Side-chain swaps in a nanobody against a Massilia PEP-CTERM protein

The target is a PEP-CTERM protein-sorting domain-containing protein from Massilia: MRTQYPLSLKPLCLAVLLCAAGAARADIHVYTNAADFMSAVSAPGIDTYDDLRVQQYGDTLLRNAGSYDYQAYSYGALWGAGGPGDYWLSNNTQADTIVFSNFSGGVSAFGGQFFASDIAGQFLPSGSLTLTASDGDTLSYALDGATETSFLGFVSTSALESVTLQANGSYWPTANNVMLAVPEPATYGMLLAGLGLFGLAARRRR

The starting nanobody, numbered sequentially along its chain, is: DVQLQASGGGSVQAGGSLRLSCVASQNIDSFPQMGWYRQVPGSQRERVALIIGDITYSAGSVEGRFTISRDNAKNSIYLQMNNLKPEDSAVYYCRAASDYSYWGQGTQVTVSS

Modelled complex:
């Protein structure tokens, strides 16, 4: 009775190829729930836009979400929205995108609340928006039936380059409570364990 | 339909502390966002604390002094207010938001010199 002898070599070669292919691929995960997003990241920071008012801000704002820096941009200008107690980020021109970019080093996660506003900068129910995240590859998600608390988050296996926000109808794209974060520290734990094994191996050779 | 009942206001000397409570008529797990706001007559309403999921935020004017917390078993959120100053005197409101925003009735906080 012969056993399958070559299984050990074929799985090893295939595993090496799969690891190499997997390591070359960026991967972006989408979260529609804030708690699930928070569970997937570390050290989140928030930009509440509480300093904004319903007025024009030019095409570019340099912002912070906690200790993280980022830039918001819209070709036709950015505009504040909302009202007393809860101000938001929007833009001047319905068809323009809002681009979130120039993130602090190590940022791999972007989340927030996204919805539509009207010409007075007030909440417009049931808006549809498309967000597109980029980490070298791109992922788009359509957020339909948006409410003031409709959450969307992106977590990349690498650094995020940008996220764009676009309204899919005759209303203004609007963002609130934008969140930035870094990867969970599980990678550091594996790195430290690897260095420990390397140290033990070096000691044994002597 | 959601009702919020805010309480715990009162008069206190500068440097003192108060704890505000807001009890919801339904399970607060169903609200993605909750917060505390304040208003002085003739002024705009100001957000002083916010909670979304596990993230909490305190406005710069109260940072380090005010802390929002949540107790799901009691269907409540709280605002712990420490090192109170006269400029903290206002009517304080709680808010819960999902598809709609719901506001509690205000509770007065008065801080004397």
């Amino acid at each position: 009775m012969r056993t399958q002898y070559p299984l050990s070599l074929k799985p090893l070669c295939l595993a090496v190829l799969l690891c190499a292919a997997g390591a070359a691929r960026a991967d972006i995960h989408v979260y529609t729930n804030a708690a699930d997003f928070m569970s997937a990241v570390s050290a989140p920071g928030i930009d509440t836009y509480d300093d904004l008012r319903v007025q024009q801000y030019g095409d570019t704002l340099l912002r912070n979400a906690g200790s993280y820096d980022y830039q918001a941009y819209s070709y036709g200008a950015l505009w504040g929205a909302g009202g007393p107690g809860d101000y938001w980020l929007s833009n001047n021109t319905q068809a323009d995108t809002i681009v979130f970019s120039n993130f602090s080093g190590g940022v791999s996660a972007f989340g927030g609340q996204f919805f539509a506003s009207d010409i007075a900068g007030q909440f417009l129910p049931s808006g549809s928006l498309t967000l597109t995240a980029s980490d070298g590859d791109t992922l788009s998600y359509a957020l339909d039936g948006a409410t003031e608390t409709s959450f969307l988050g992106f977590v990349s296996t690498s650094a995020l380059e940008s996220v764009t926000l676009q309204a899919n109808g005759s209303y203004w794209p609007t963002a609130n409570n934008v969140m930035l974060a870094v990867p969970e520290p599980a990678t550091y734990g594996m790195l430290l364990a690897g260095l420990g094994l390397f140290g033990l191996a070096a000691r044994r050779r002597r | 339909d959601v009702q919020l009942q805010a309480s715990g206001g009162g008069s206190v000397q500068a440097g003192g502390s108060l704890r505000l409570s807001c009890v919801a008529s339904q399970n607060i797990d169903s609200f993605p966002q909750m917060g505390w706001y304040r208003q002085v007559p003739g002024s705009q309403r100001e957000r002083v604390a916010l909670i979304i999921g596990d993230i909490t935020y305190s406005a710069g004017s109260v940072e380090g002094r005010f802390t929002i917390s949540r107790d799901n078993a009691k269907n409540s959120i709280y605002l712990q207010m420490n090192n109170l100053k006269p400029e903290d005197s206002a009517v304080y409101y709680c808010r819960a938001a999902s598809d709609y925003s719901y506001w509690g009735q205000g509770t007065q906080v008065t801080v004397s010199s």

All structures and binding effects described here come from computation, not from experiment.

Round 1. The starting design, our first reference, receives P32Y in CDR1 and S101R in CDR3. P32 rests against the target's T149, while S101 just grazes its E148. Predicted binding is sharply reduced. The variant has no reliable placement on the target, so we cannot tell whether the bulky ring or the long, charged arginine is responsible.

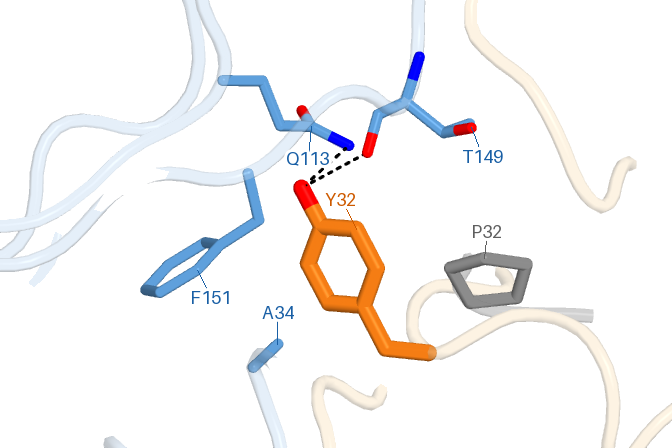
P32Y near the target's Q113, T149 and F151, with the old side chain gray, the new one orange and target residues blue. Each close-up shows one of several predicted models, with close polar atoms joined by dashes; the discussion ignores those that don't recur across predictions.

Round 2. P32G removes the proline that lies against the target's T149, and A97Q lengthens a CDR3 residue that only brushes that threonine. The pair scores above the reference and replaces it. G32 lightly touches the target's Q113 and T149, and Q97 its D86, E148 and T149. The binder's Y37 gains a hydrogen bond to the target's G85 backbone, but R45 loses its own, and R95 loses its salt bridges to the target's D86 and E148. These contacts hardly explain the gain; perhaps glycine lets CDR1 settle more comfortably.

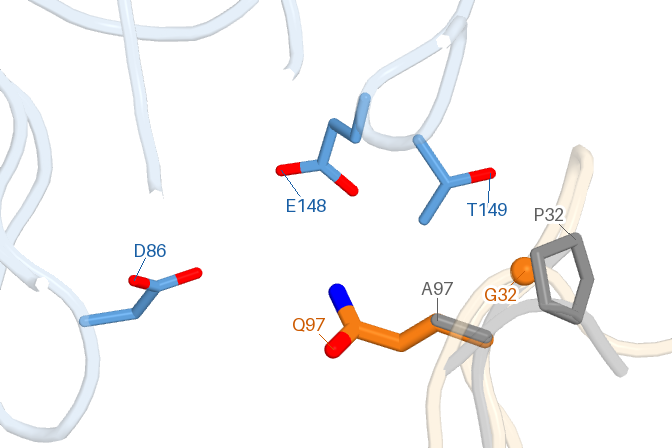
A97Q and P32G, with the target's D86, E148 and T149.

Round 3. I52H and G53R alter neighbors in CDR2. I52 sits against the target's N177 and M179, whereas G53 makes no lasting contact. The predicted effect is strongly negative, and no dependable complex emerges. A polar ring may suit the methionine poorly, or arginine may not fit where there was no side chain.

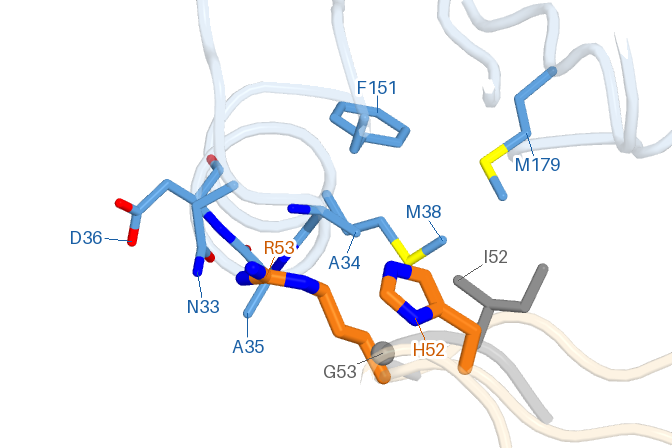
I52H and G53R laid onto the earlier design's pose, near the target's A34, M38, F151 and M179.

Round 4. G32S is paired with L50R in CDR2. The glycine skims the target's Q113 and T149, and the leucine its I46, T48 and N177. This variant is expected to be a much weaker binder, and its position on the target is uncertain. Putting a charge beside the target's hydrophobic I46 is a plausible cost, though the serine may contribute.

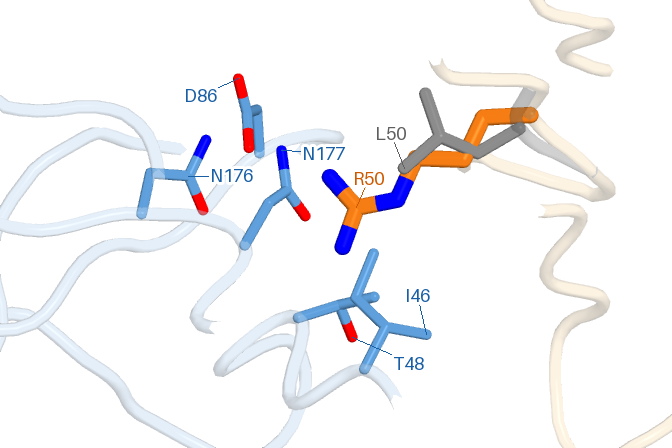
L50R laid onto the earlier design's pose, with the target's I46, T48, D86 and N177.

Round 5. L50R now comes with I52L, changing both the light contact with the target's I46, T48 and N177 and the firmer one with N177 and M179. The design scores far below the reference, again without a trustworthy binding mode. Arginine is the common factor with round 4, but even leucine branches differently from isoleucine and could spoil a close fit.

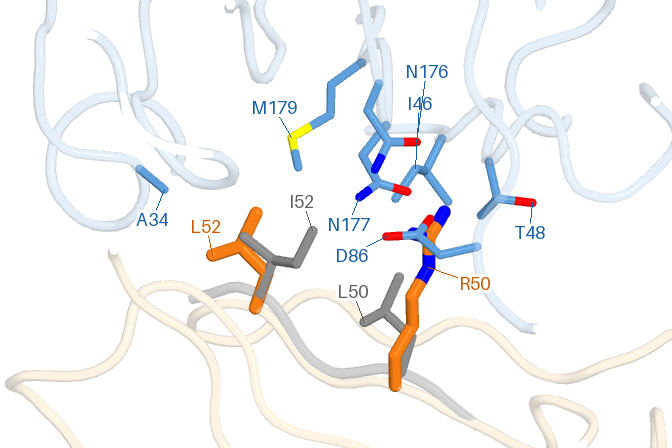
I52L and L50R laid onto the earlier design's pose, among the target's I46, T48, N177 and M179.

Round 6. L50A shortens the leucine bordering the target's I46, T48 and N177, while Q97D replaces the glutamine that brushes its D86, E148 and T149. The combination is predicted to be very damaging, leaving no credible pose. Aspartate would bring negative charge toward acidic target residues, and alanine could leave a gap.

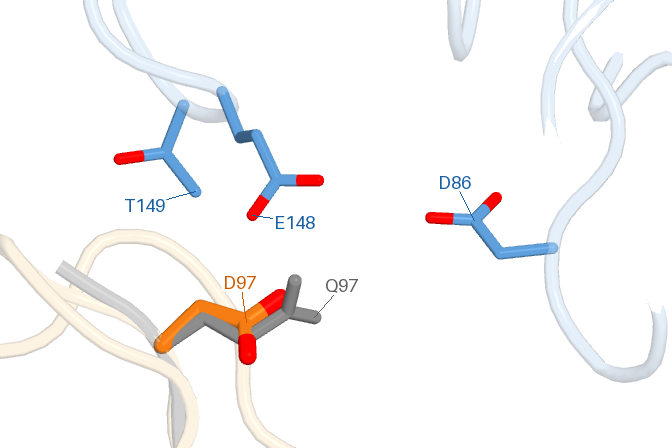
Q97D laid onto the earlier design's pose, beside the target's D86, E148 and T149.

Round 7. D54E and Y57R both fall in CDR2, where D54 just reaches the target's M38 and Y57 lies across its I46 and T48. Predicted binding is reduced. E54 keeps the marginal M38 contact, while R57 holds I46 but gives up T48. A flat ring probably covers this patch better than a flexible, charged chain.

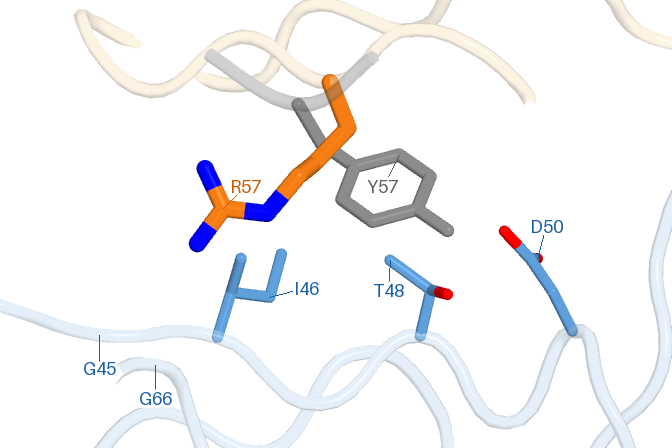
Y57R, with the target's I46, T48 and D50.

Round 8. I55V and Y57G both make CDR2 side chains smaller. I55 nestles among the target's M38, P44, I46 and M179, and Y57 covers its I46 and T48. The result is expected to bind far more weakly. V55 no longer reaches M179, G57 has no persistent contact, and the binder's Y37 loses its hydrogen bond. Q97 gains one to the target's E148, which apparently cannot offset the lost hydrophobic burial.

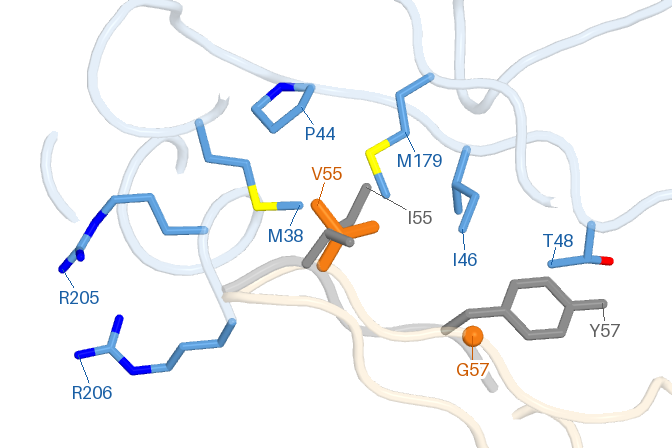
I55V and Y57G, with the target's M38, P44, I46, T48 and M179.

Round 9. G32A and Q97V put small hydrophobic groups at positions that only graze the target, G32 at Q113 and T149, and Q97 at D86, E148 and T149. The variant falls far below the reference in predicted binding. Both new side chains press against T149, while the binder's Y37 loses its hydrogen bond to the target's G85. Extra bulk around T149 may nudge the nanobody out of its preferred position.

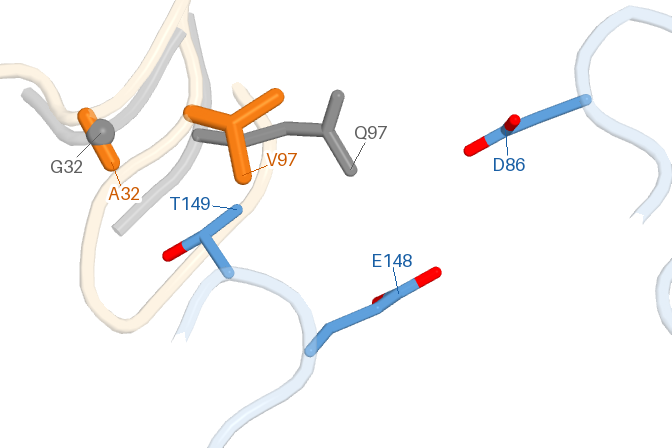
Q97V and G32A, near the target's D86, E148 and T149.

Round 10. I52F enlarges the residue against the target's N177 and M179, and I55V trims the one against its M38, P44, I46 and M179. Together they have a large negative predicted effect, and the complex cannot be placed with confidence. The ring may crowd one part of this hydrophobic surface while valine underfills another.

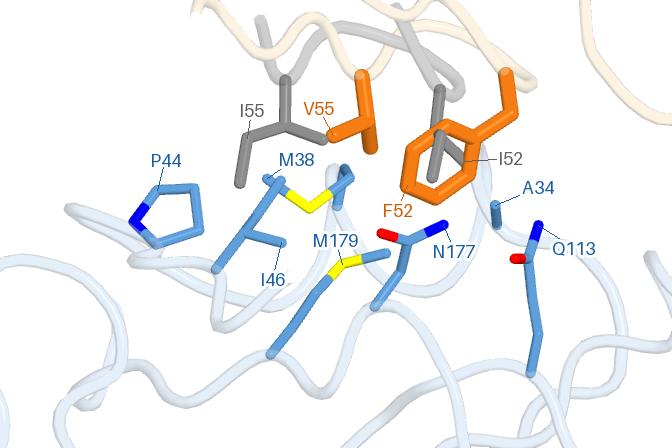
I52F and I55V, with the target's M38, P44, I46, N177 and M179.

Round 11. I55F changes that same isoleucine, set among the target's M38, P44, I46 and M179, and Y100G strips a CDR3 side chain with no regular target contact. Predicted binding is improved, and this becomes the reference. F55 lies against M38, P44 and I46, G100 stays clear of the target, and the binder's Y37 loses its hydrogen bond. The ring may fill the hydrophobic patch better, or glycine may relax CDR3.

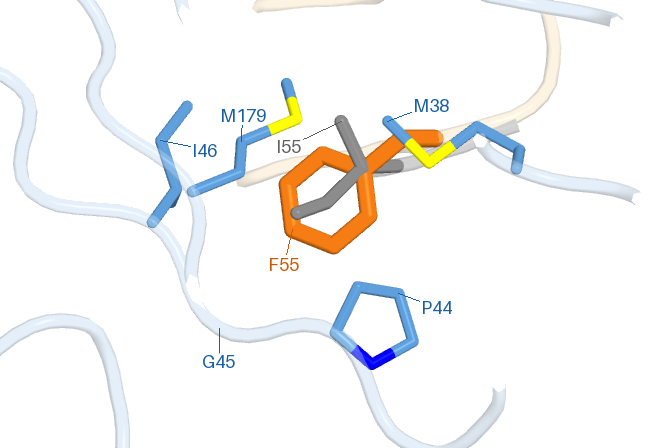
I55F, with the target's M38, P44, I46 and M179.

Round 12. I28V and M34L are conservative CDR1 swaps at residues that make no consistent contact with the target. They are predicted to be advantageous, and both enter the reference. Neither new side chain engages the target, and the binder's Q33 stops leaning on the target's T149. The contacts do not account for the gain, which may come from how the loop packs internally.

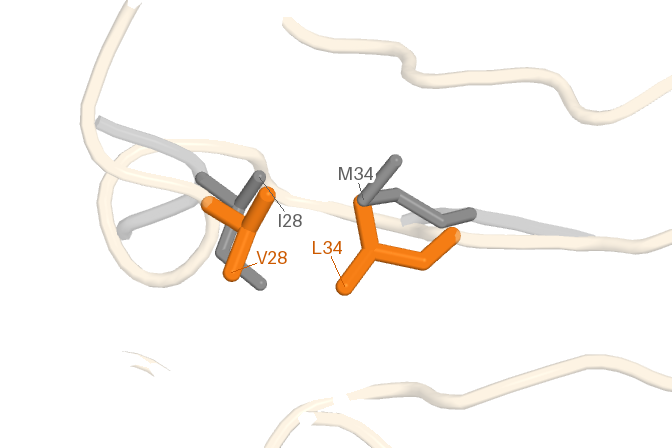
I28V and M34L, with no target residue close enough to be drawn.

Round 13. G32A returns, this time with Q33R. G32 lightly touches the target's Q113 and T149, and Q33 hydrogen-bonds to its Q113 and N177. This design scores below the reference. R33 forms salt bridges with the target's D86 and E148 and keeps the Q113 bond, but loses the one to N177. A32, R33 and Q97 all now bear on T149, so crowding or the lost bond may outweigh the attractive charge pairing.

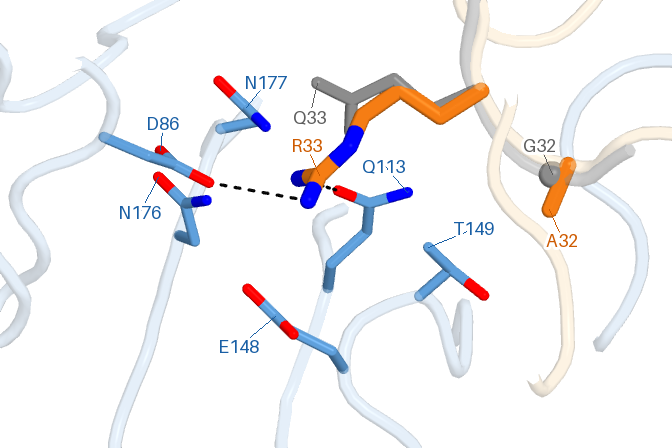
Q33R and G32A, with the target's D86, Q113, E148, T149 and N177.

Round 14. I52Y replaces the isoleucine against the target's N177 and M179, and D99N neutralizes a CDR3 residue resting on its T147. Predicted binding is greatly reduced. Yet Y52 keeps the old contacts, adds the target's A34, I46 and F151, and hydrogen-bonds to the N177 backbone. N99 stays on T147, and the binder's Q44 gains a hydrogen bond to the target's Y87. These contacts do not explain the drop, though every variant replacing I52 has fared badly, hinting at a need for its particular shape.

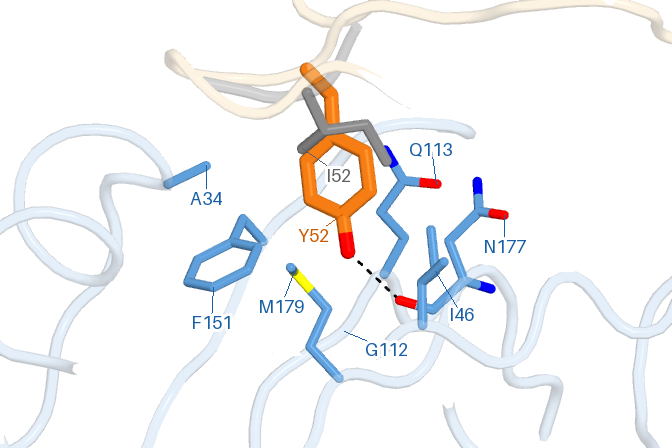
I52Y, among the target's A34, I46, F151, N177 and M179.

Round 15. G53M adds a side chain where glycine now skims the target's A34 and A35, and S98T adds a methyl group to a CDR3 residue that shares a backbone hydrogen bond with the target's T149. The pair is predicted to be highly damaging. M53 meets A34, T98 keeps the bond, and the binder's Q33 leans on T149 again. The contacts offer no clear cause, but CDR2 may need glycine's backbone freedom, which would also fit round 3.

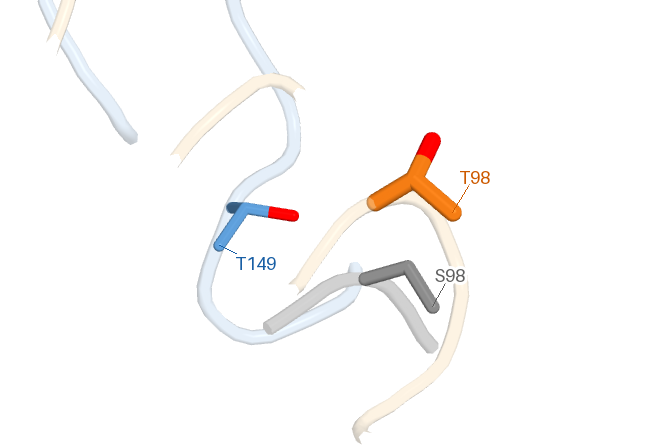
S98T beside the target's T149.

Round 16. L50F enlarges the leucine that grazes the target's I46, T48 and N177, while Y57T removes the ring lying over its I46 and T48. The variant is expected to be a weaker binder. F50 makes firmer contact with the leucine's partners and Q97 settles against the target's T149, but T57 loses its hold on the target. As in rounds 7 and 8, giving up the tyrosine is a likely cost.

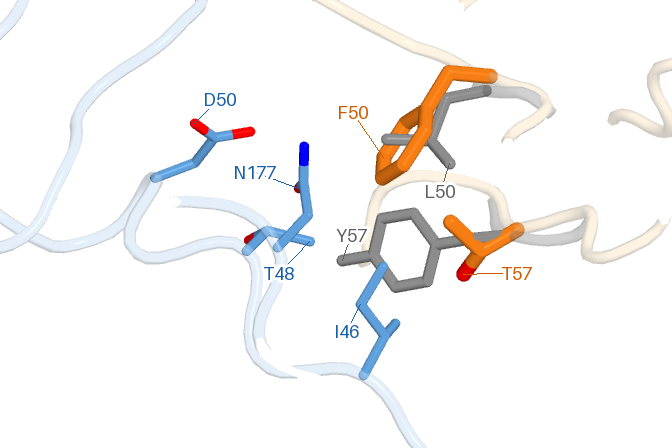
L50F and Y57T, with the target's I46, T48, D50 and N177.

Round 17. F55I restores isoleucine where the ring, in the current reference, contacts the target's M38, P44, I46 and M179. It comes with G100S, at a position that stays off the target. The predicted effect is negative and large. I55 keeps the same partners, S100 finds none, Q97 rests on the target's T149, and the binder's R45 loses its backbone hydrogen bond to the target's G85. Together with round 11, this suggests that F55, G100 or both matter, without separating them.

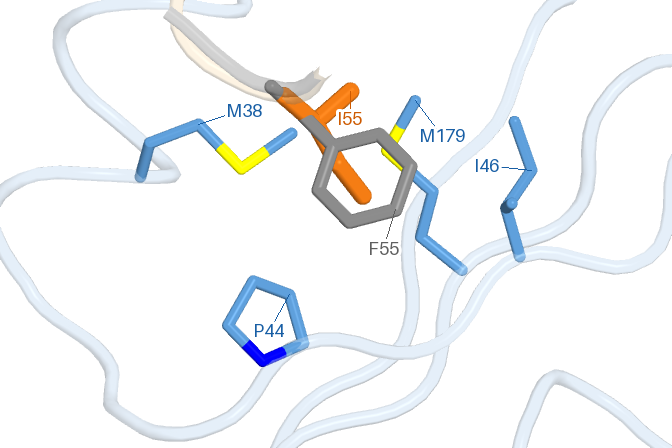
F55I, with the target's M38, P44, I46 and M179.

The best design is the reference from round 12, carrying I28V, P32G, M34L, I55F, A97Q and Y100G. It has a confidently modelled interface and is expected to be a much stronger binder than the start.

Its sequence is: DVQLQASGGGSVQAGGSLRLSCVASQNVDSFGQLGWYRQVPGSQRERVALIIGDFTYSAGSVEGRFTISRDNAKNSIYLQMNNLKPEDSAVYYCRAQSDGSYWGQGTQVTVSS

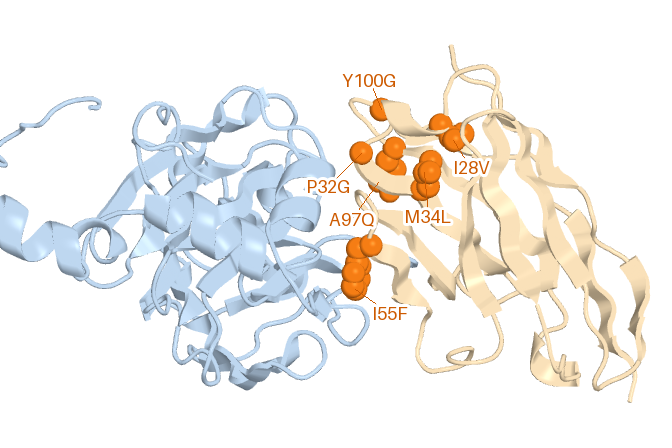
The final complex, with the target pale blue, the binder pale orange and side chains that differ from the start as orange spheres.

Against this target, the predictions favor a fitted hydrophobic face on CDR2: I52 against the target's N177 and M179, an aromatic F55 over its M38, P44, I46 and M179, and Y57 across its I46 and T48, with L50 and G53 left in place.

Polar contacts complete the modelled interface. The binder's R47 pairs with the target's D50 and D86, and R95 with D86, while Q33 hydrogen-bonds to the target's Q113 and N177. Backbone hydrogen bonds link the binder's R45 and S98 to the target's G85 and T149 respectively. The binder's Y37, Q44 and D99 rest on the target's G85, P84 and T147. Of these positions, only 33, 98 and 99 were varied.

The predictions also favor glycine at binder positions 32 and 100 and a neutral, polar glutamine at 97. They argue against replacing I52 or Y57, shrinking 55, putting arginine at 50 or an acid at 97, and adding bulk around the target's T149. Since all swaps came in pairs, each preference is an inference, and additional contacts alone are a poor guide to stronger predicted binding.